# Mutating a minibinder against an ECF sigma factor

The target is an RNA polymerase sigma-70 factor (ECF subfamily) from Actinomycetes.

Target sequence, possibly one domain of the protein: MEQAKEASTWSGMDASDPVPDLRTVDGFTAWIEPHWAAMAYLAARSGDDRDDILQEALAAAWRKRGQFDSSRGTARNWLLAITADQRWKARRSAARLFTNRSPQQLVPLPTDVDRTAQLDMERSVCRLPSRQRLAVELHYYLDLPITDVAQVMRCAEGTVKSTLSDARARLRTLLGEDYL

Starting binder sequence: LKKEKRKILRKRREEFFEKFDSQSSSLARKMLELFIKIRALRKDGKDDSPESAEKDEDLEKKLKALTRKMLSFFEDSFYQIIDEQYELILDLD

Computed backbone of the complex, before any changes:
């Protein structure tokens, strides 16, 4: 699976085969490298703590590398699940520290909003509940099919479908208010 | 007609991620190698000397700078590509 875009078609989910020796630096690096962009994307979506999240995801992947089983899922889905877990942990820790604070204080409002207002959809996606946001990011931006999203999110495919439906409804409301 | 628009938008997304991989792969490799060396050394030497602690902190600072540089590839052009996807997201109702 480290060469998914070379060896197999996208709809074929089979983890095929030779996983490099993850006990070594070279093997682990070769294993991560094909999936790096997707991990970096999810981490970058975290805003101010994105570099910490990516580093913690790598630490968790390194620590847990002996638990990866290519017969149960792809390396990409496994690594994305670890990255999503680190995003969730970071959000949970921030919420504990700022539970009694105004949301405006927790979300930096760009004073240059006219310069960066190019992303009405981006702003609306960032306002989604965490599970809905993750589902949108995995399915629409990373182009994962529903079955892979379900593996990353550790839920049933029906749950992914309902989560995406709820996300789309909320996005229509958020964009309709801004668009007029 | 909608199938053609979706193919075009998917291709743009793929080209962006290929460009990101191409431009960041050297930095990503260096970052991963440094990260693993730091973590492997920490696990073996639980109780390091003060000089090793200073070197570890310096290496962690360098690792963070590399990570930040690599993540800076997600610029306004990437968010423009994402914004173009919104019609596909909303049209799937």

All structures and binding effects described here are computed predictions, not laboratory measurements.

1. The binder's Phe17 rests against target Tyr41 and Leu142, while its Asp76 has no steady contact. What do Phe17Tyr and Asp76Thr together do to predicted affinity? They reduce it, and the starting design remains the running best. The mutant cannot be placed reliably on the target, so no contacts explain the loss or show which mutation causes it.

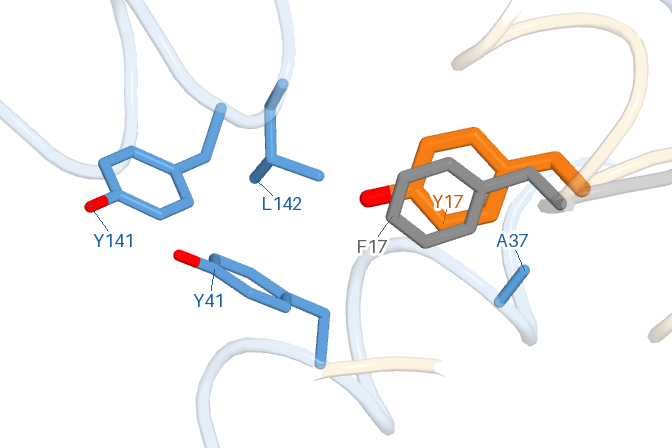
Phe17Tyr is shown with the old side chain in gray, the new one in orange, and target Ala37, Tyr41, Tyr141 and Leu142 in blue. The close-ups each come from a single predicted structure, whose polar contacts are dashed; a bond that most other predictions lack is treated as absent in the text.

2. Met70, in the binder's second helix, lies against target Trp36. Does Met70Tyr give the target a stronger partner than the running best? Yes, a stronger one is predicted, and the mutation is kept. Tyr70 holds on to target Trp36 and also reaches Ala40. A broad, rigid ring probably covers this nonpolar patch better than a flexible methionine does.

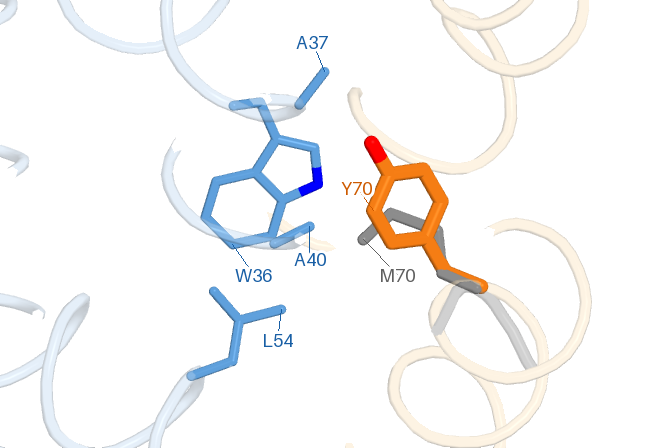
Met70Tyr is shown with target Trp36, Ala37, Ala40 and Leu54.

3. Binder Asp21, in the first helix, grazes target Ala37, and binder Ile89, in the third, sits against target Val136, Tyr140 and Tyr141. What happens to binding with Asp21Asn and Ile89Lys? Predicted binding stays put, and neither mutation is kept. Asn21 still only grazes Ala37, while Lys89 leaves the old patch for target Met121. The binder shifts, with its Gln85 gaining a hydrogen bond to target Glu122 and its Arg13 losing one to the backbone of target Tyr141. Such gains and losses may cancel.

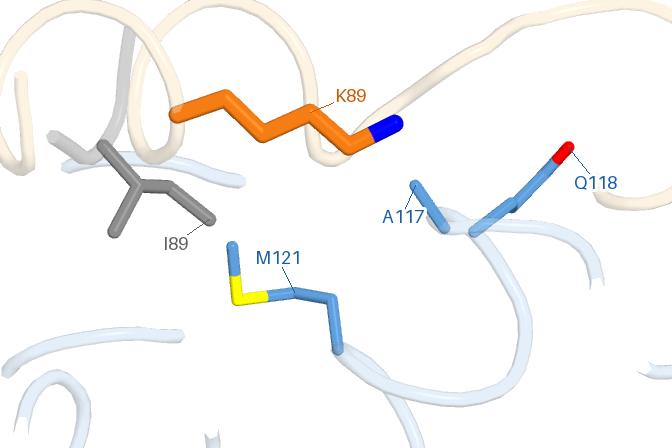
Ile89Lys is shown with target Ala117, Gln118 and Met121, with the old binder overlaid on the new pose.

4. Binder Phe35 nestles against target Leu58, Ala59 and Trp62, and binder Arg68 forms a salt bridge with target Asp51. What do Phe35Tyr and Arg68Gln do to affinity? They reduce it sharply in the prediction, so the running best stands. No dependable bound structure emerges. A hydroxyl in a nonpolar site and the removal of a charge pair could each be costly, but this mutant cannot separate them.

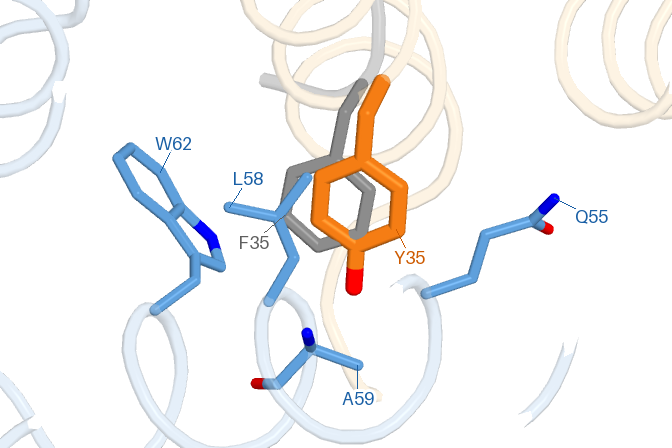
Phe35Tyr is shown with target Gln55, Leu58, Ala59 and Trp62.

5. In the binder's first helix, Arg39 just brushes target Ala59, and Lys43 has no lasting contact. Do Arg39Val and Lys43Tyr make a stronger partner? No, a weaker one is predicted, and both are dropped. Val39 meets target Trp62, and Tyr43 meets target Trp62 and Arg63. However, packing is lost between binder Phe17 and target Ala37, and between binder Thr67 and target Gln55. The new contacts may come at the expense of fit elsewhere.

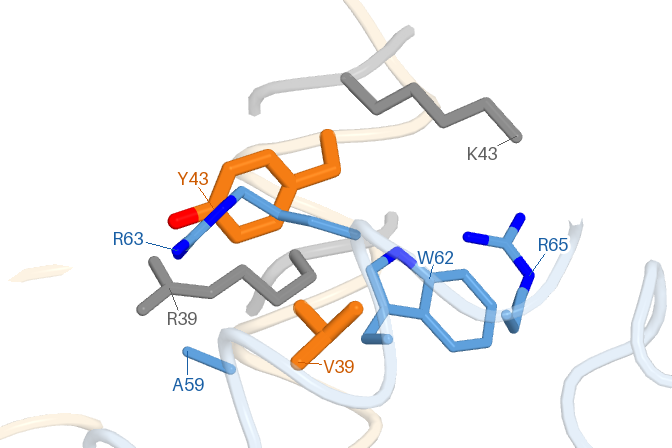
Arg39Val and Lys43Tyr are shown with target Ala59, Trp62, Arg63 and Arg65.

6. Binder Ile36 touches target Val25 and Phe28, while binder Arg64's predecessor, Lys64, pairs with target Asp52. If Ile36Phe and Lys64Arg are introduced, what happens to binding? Computed binding increases, and both join the running best. Phe36 keeps the old contacts and extends to target Trp62, while Arg64 preserves the salt bridge. A larger ring fitting among aromatic neighbours is a plausible reason, though neither mutation is tested alone.

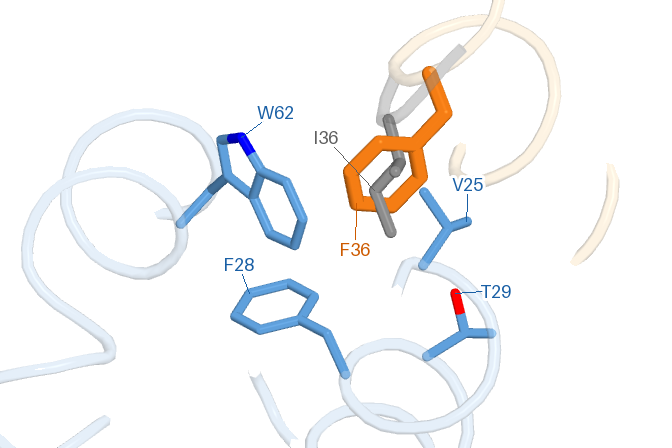
Ile36Phe is shown with target Val25, Phe28, Thr29 and Trp62.

7. Leu32, within the binder's first helix, fits against target Thr29, Ile32 and Leu58. What does Leu32Pro do to affinity? It greatly reduces predicted affinity and is discarded. The mutant has no convincing placement on the target. Proline cannot donate the backbone hydrogen bond a helix needs, so it probably distorts this segment as well as removing leucine's nonpolar contacts.

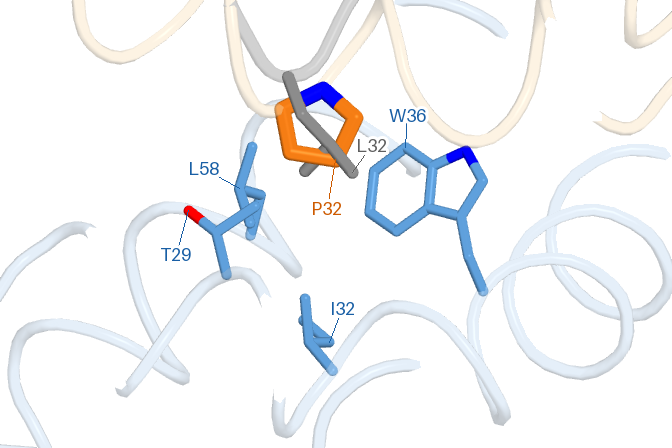
Leu32Pro is shown with target Thr29, Ile32, Trp36 and Leu58.

8. Binder Phe35 spans target Leu58, Ala59 and Trp62, whereas binder Leu88 only skims target Tyr140. Would Phe35Leu with Leu88Gly give the target a stronger partner? No, a much weaker one is predicted, and the running best is unchanged. Leu35 retains only target Leu58, and Gly88 makes no steady contact. Leucine may underfill the ring's site, and glycine may loosen the third helix, but this pair alone cannot say which matters.

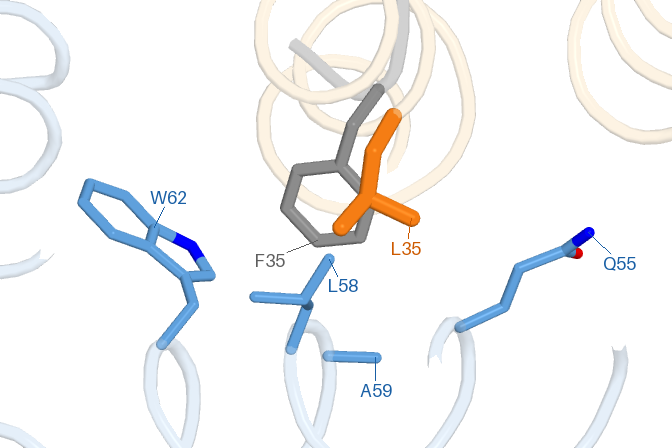
Phe35Leu is shown with target Gln55, Leu58, Ala59 and Trp62.

9. Phe78, in the binder's second helix, leans on target Tyr41 and Tyr141. What happens to binding with Phe78Tyr? Modelled binding stays about the same, and phenylalanine is retained. Tyr78 touches the same two tyrosines, which suggests that the ring does the work and the hydroxyl is accommodated without adding anything.

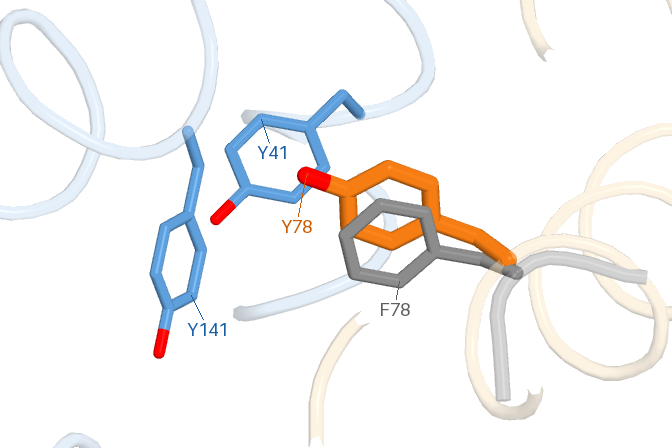
Phe78Tyr is shown with target Tyr41 and Tyr141.

10. Glu18, in the binder's first helix, has no stable contact with the target. What does Glu18Ala do to affinity? It leaves predicted affinity essentially alone and is not adopted. Ala18 makes no steady contact either, as seems reasonable for a position outside the interface. Binder Arg29 gains packing against target Glu33, without evident benefit.

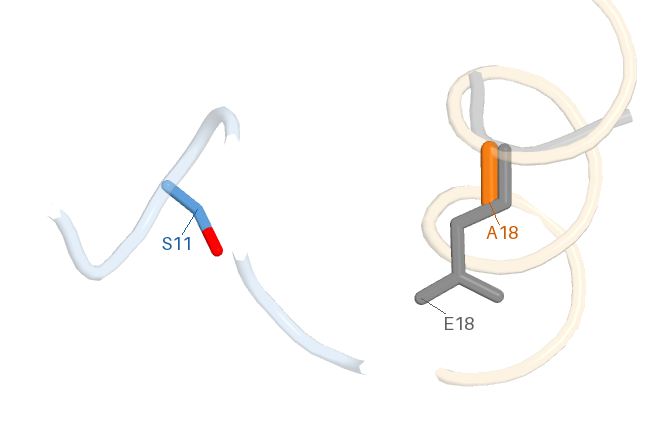
Glu18Ala is shown with target Ser11.

11. Binder Phe35 contacts target Leu58, Ala59 and Trp62. Binder Leu90 lies against target Arg172 and hydrogen-bonds to it through its own backbone. Do Phe35Leu and Leu90Ile make a stronger partner than the running best? No, the computed partner is weaker, and both are set aside. Leu35 reaches target Leu58 and Ala59 but misses Trp62, while Ile90 trades target Arg172 for Leu171. Both mutants containing Leu35 have fared poorly, which casts suspicion on the smaller side chain there.

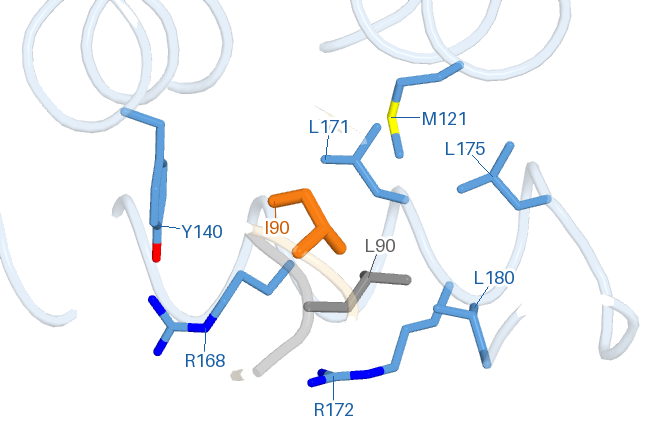
Leu90Ile is shown with target Met121, Tyr140, Arg168, Leu171, Arg172, Leu175 and Leu180.

12. Binder Arg42 has no regular target contact, and binder Leu88 lightly touches target Tyr140. Suppose Arg42Lys and Leu88Gly are introduced: what happens to binding? It is predicted to hold level, and neither is carried forward. Lys42 stays unengaged, and Gly88 skims Tyr140. Glycine thus seems tolerable here, pointing to Phe35Leu as the main problem in mutant 8. Yet binder Phe35 loses its contact with target Trp62 at no clear cost, so that contact alone is unlikely to explain the ring's value.

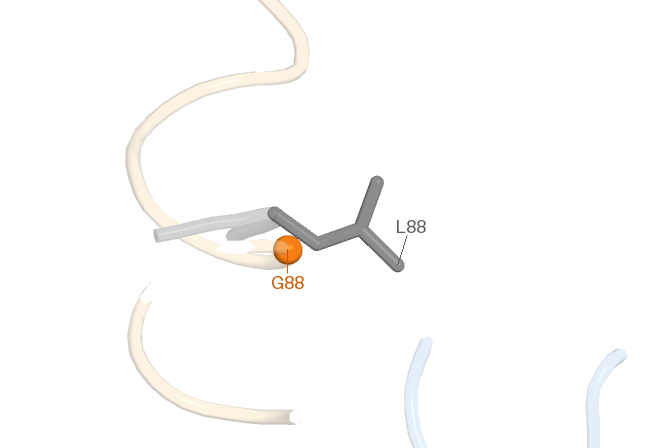
Leu88Gly is shown with no target residue near enough to draw.

13. Binder Leu90 engages target Arg172 through packing and a backbone hydrogen bond. What does Leu90Ile by itself do to affinity? It leaves computed affinity about where it is, so leucine stays. Ile90 keeps the hydrogen bond while its side chain settles against target Leu175. Either aliphatic residue appears to serve, which strengthens the case that Phe35Leu drives the loss in mutant 11.

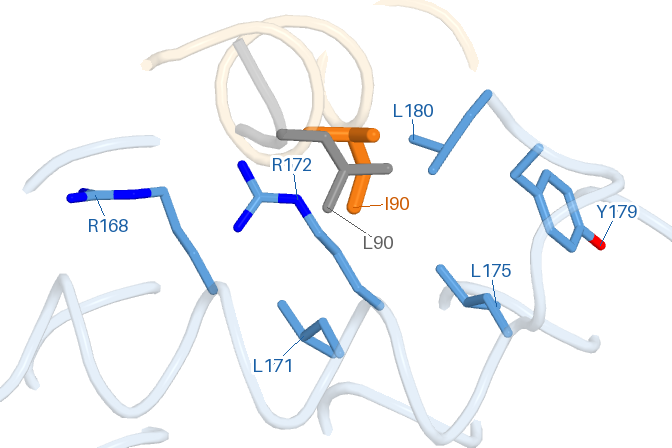
Leu90Ile is shown with target Arg168, Leu171, Arg172, Leu175, Tyr179 and Leu180.

14. In the running best, Phe17 touches target Ala37 and Leu142, and Arg39 has no steady partner. Do Phe17Leu and Arg39Glu give the target a stronger partner? No, an equivalent one is predicted, and neither is kept. Leu17 loses the ring's contacts, and Glu39 only brushes target Trp62. Unless the mutations offset each other, the ring at position 17 is dispensable. Mutant 1 may therefore suffer from the added hydroxyl or from Asp76Thr.

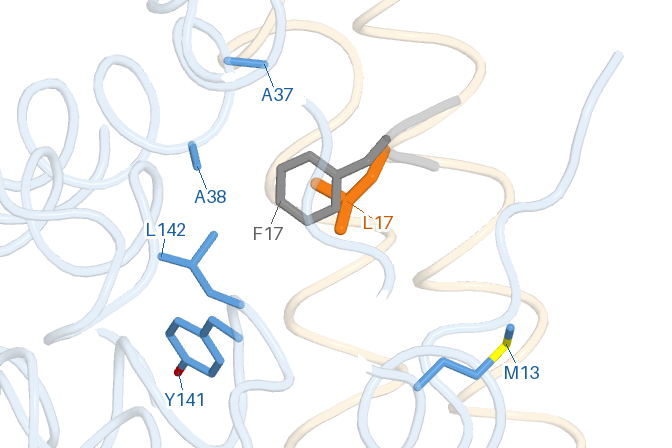
Phe17Leu is shown with target Met13, Ala37, Ala38, Tyr141 and Leu142.

15. Binder Glu18 lacks a steady contact, and binder Ala28 sits against target Trp36. What happens to binding with Glu18Ile and Ala28Asn? Predicted binding stays put, as does the running best. Ile18 finds no partner, and Asn28 touches the same tryptophan. The larger, polar side chain at position 28 apparently fits but gains nothing over alanine.

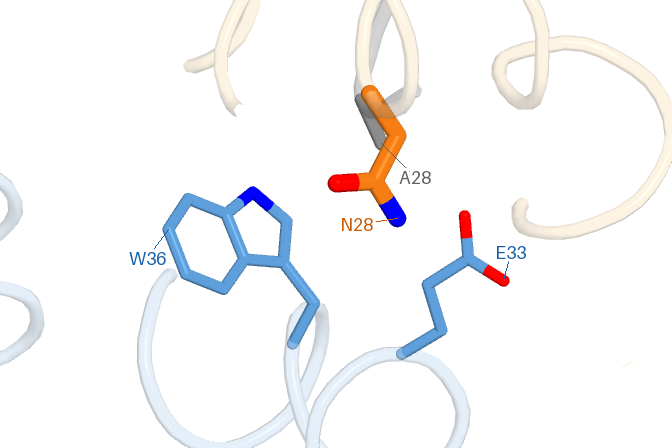
Ala28Asn is shown with target Glu33 and Trp36.

16. Binder Asp21 makes glancing contact with target Ala37, and binder Ala28 rests on target Trp36. What do Asp21Asn and Ala28Ile do to affinity? They raise predicted affinity, and both are carried forward. Asn21 hydrogen-bonds to the backbone of target Pro34 and Ala37 and lies against Pro34, while Ile28 covers target Glu33 as well as Trp36. Binder Ser25 also gains a hydrogen bond to target Glu33. Asparagine can donate hydrogen bonds that aspartate cannot, but it forms none with the target in mutant 3. Isoleucine may help seat it, although the two mutants differ elsewhere too.

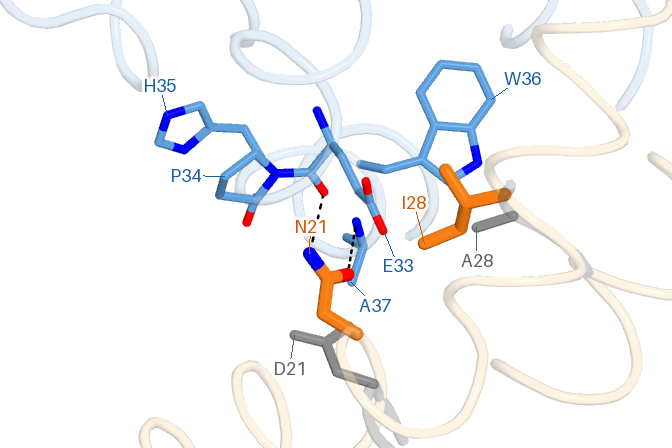
Asp21Asn and Ala28Ile are shown with target Glu33, Pro34, His35, Trp36 and Ala37.

17. Binder Phe73 has no consistent target contact, while binder Gln85 hydrogen-bonds to the backbone of target Tyr140 and touches Tyr141. Do Phe73Ile and Gln85Met make a stronger partner? Yes, a stronger one is predicted, and both are kept. Ile73 remains unengaged. Met85 lies against both target tyrosines, and the backbones of binder Met85 and Tyr86 hydrogen-bond to target Gln118. Binder Leu88 also settles against target Tyr140. A nonpolar side chain may seat the third helix better on this aromatic patch, though an indirect effect of Ile73 cannot be excluded.

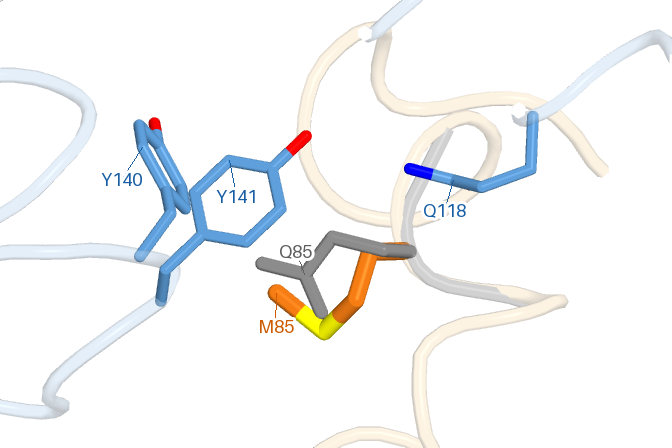
Gln85Met is shown with target Gln118, Tyr140 and Tyr141.

Mutant 17 is the best design overall. It carries Asp21Asn, Ala28Ile, Ile36Phe, Lys64Arg, Met70Tyr, Phe73Ile and Gln85Met, and is predicted to bind far better than the starting design, with a confidently modelled interface.

Final binder sequence: LKKEKRKILRKRREEFFEKFNSQSSSLIRKMLELFFKIRALRKDGKDDSPESAEKDEDLEKKLRALTRKYLSIFEDSFYQIIDEMYELILDLD

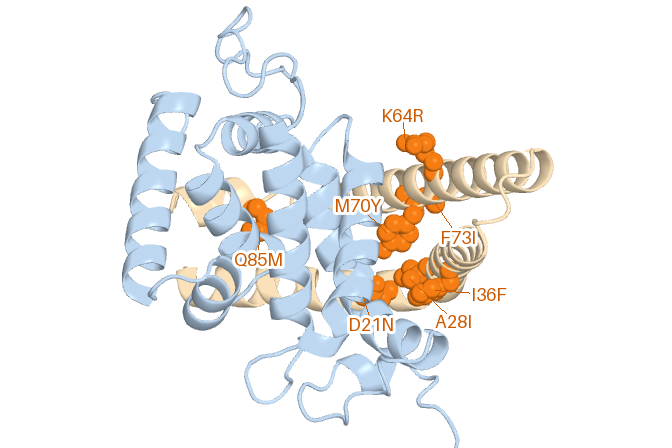
The whole final complex is shown with the target in pale blue, the binder in pale orange, and side chains that differ from the start as orange spheres.

The predictions favor a binder that covers this target's nonpolar patches with large hydrophobic side chains. Binder Leu32, Phe35 and Phe36 fit the surface around target Phe28, Leu58 and Trp62. Binder Ile28 and Tyr70 meet target Trp36, and Tyr70 is the only gain traced to a single mutation. Target Tyr41, Tyr140 and Tyr141 take an aromatic ring at binder position 78 and, in the best design, Met85 and Ile89.

Around these patches, the favored design supplies polar partners: Asn21 for the target backbone at Pro34 and Ala37, and Arg13, Arg29 and Arg68 for target Asp143, Glu33 and Asp51, respectively. Most of these pairings are not tested directly.

The predictions argue against proline at binder position 32 and against replacing Phe35, especially with leucine. They also disfavor Phe17Tyr with Asp76Thr, Phe35Tyr with Arg68Gln, and Arg39Val with Lys43Tyr, although the cause within each pair is unresolved. Little is expected from changing binder positions 18 and 42, which lack steady contacts, or from conservative swaps at 78 and 90.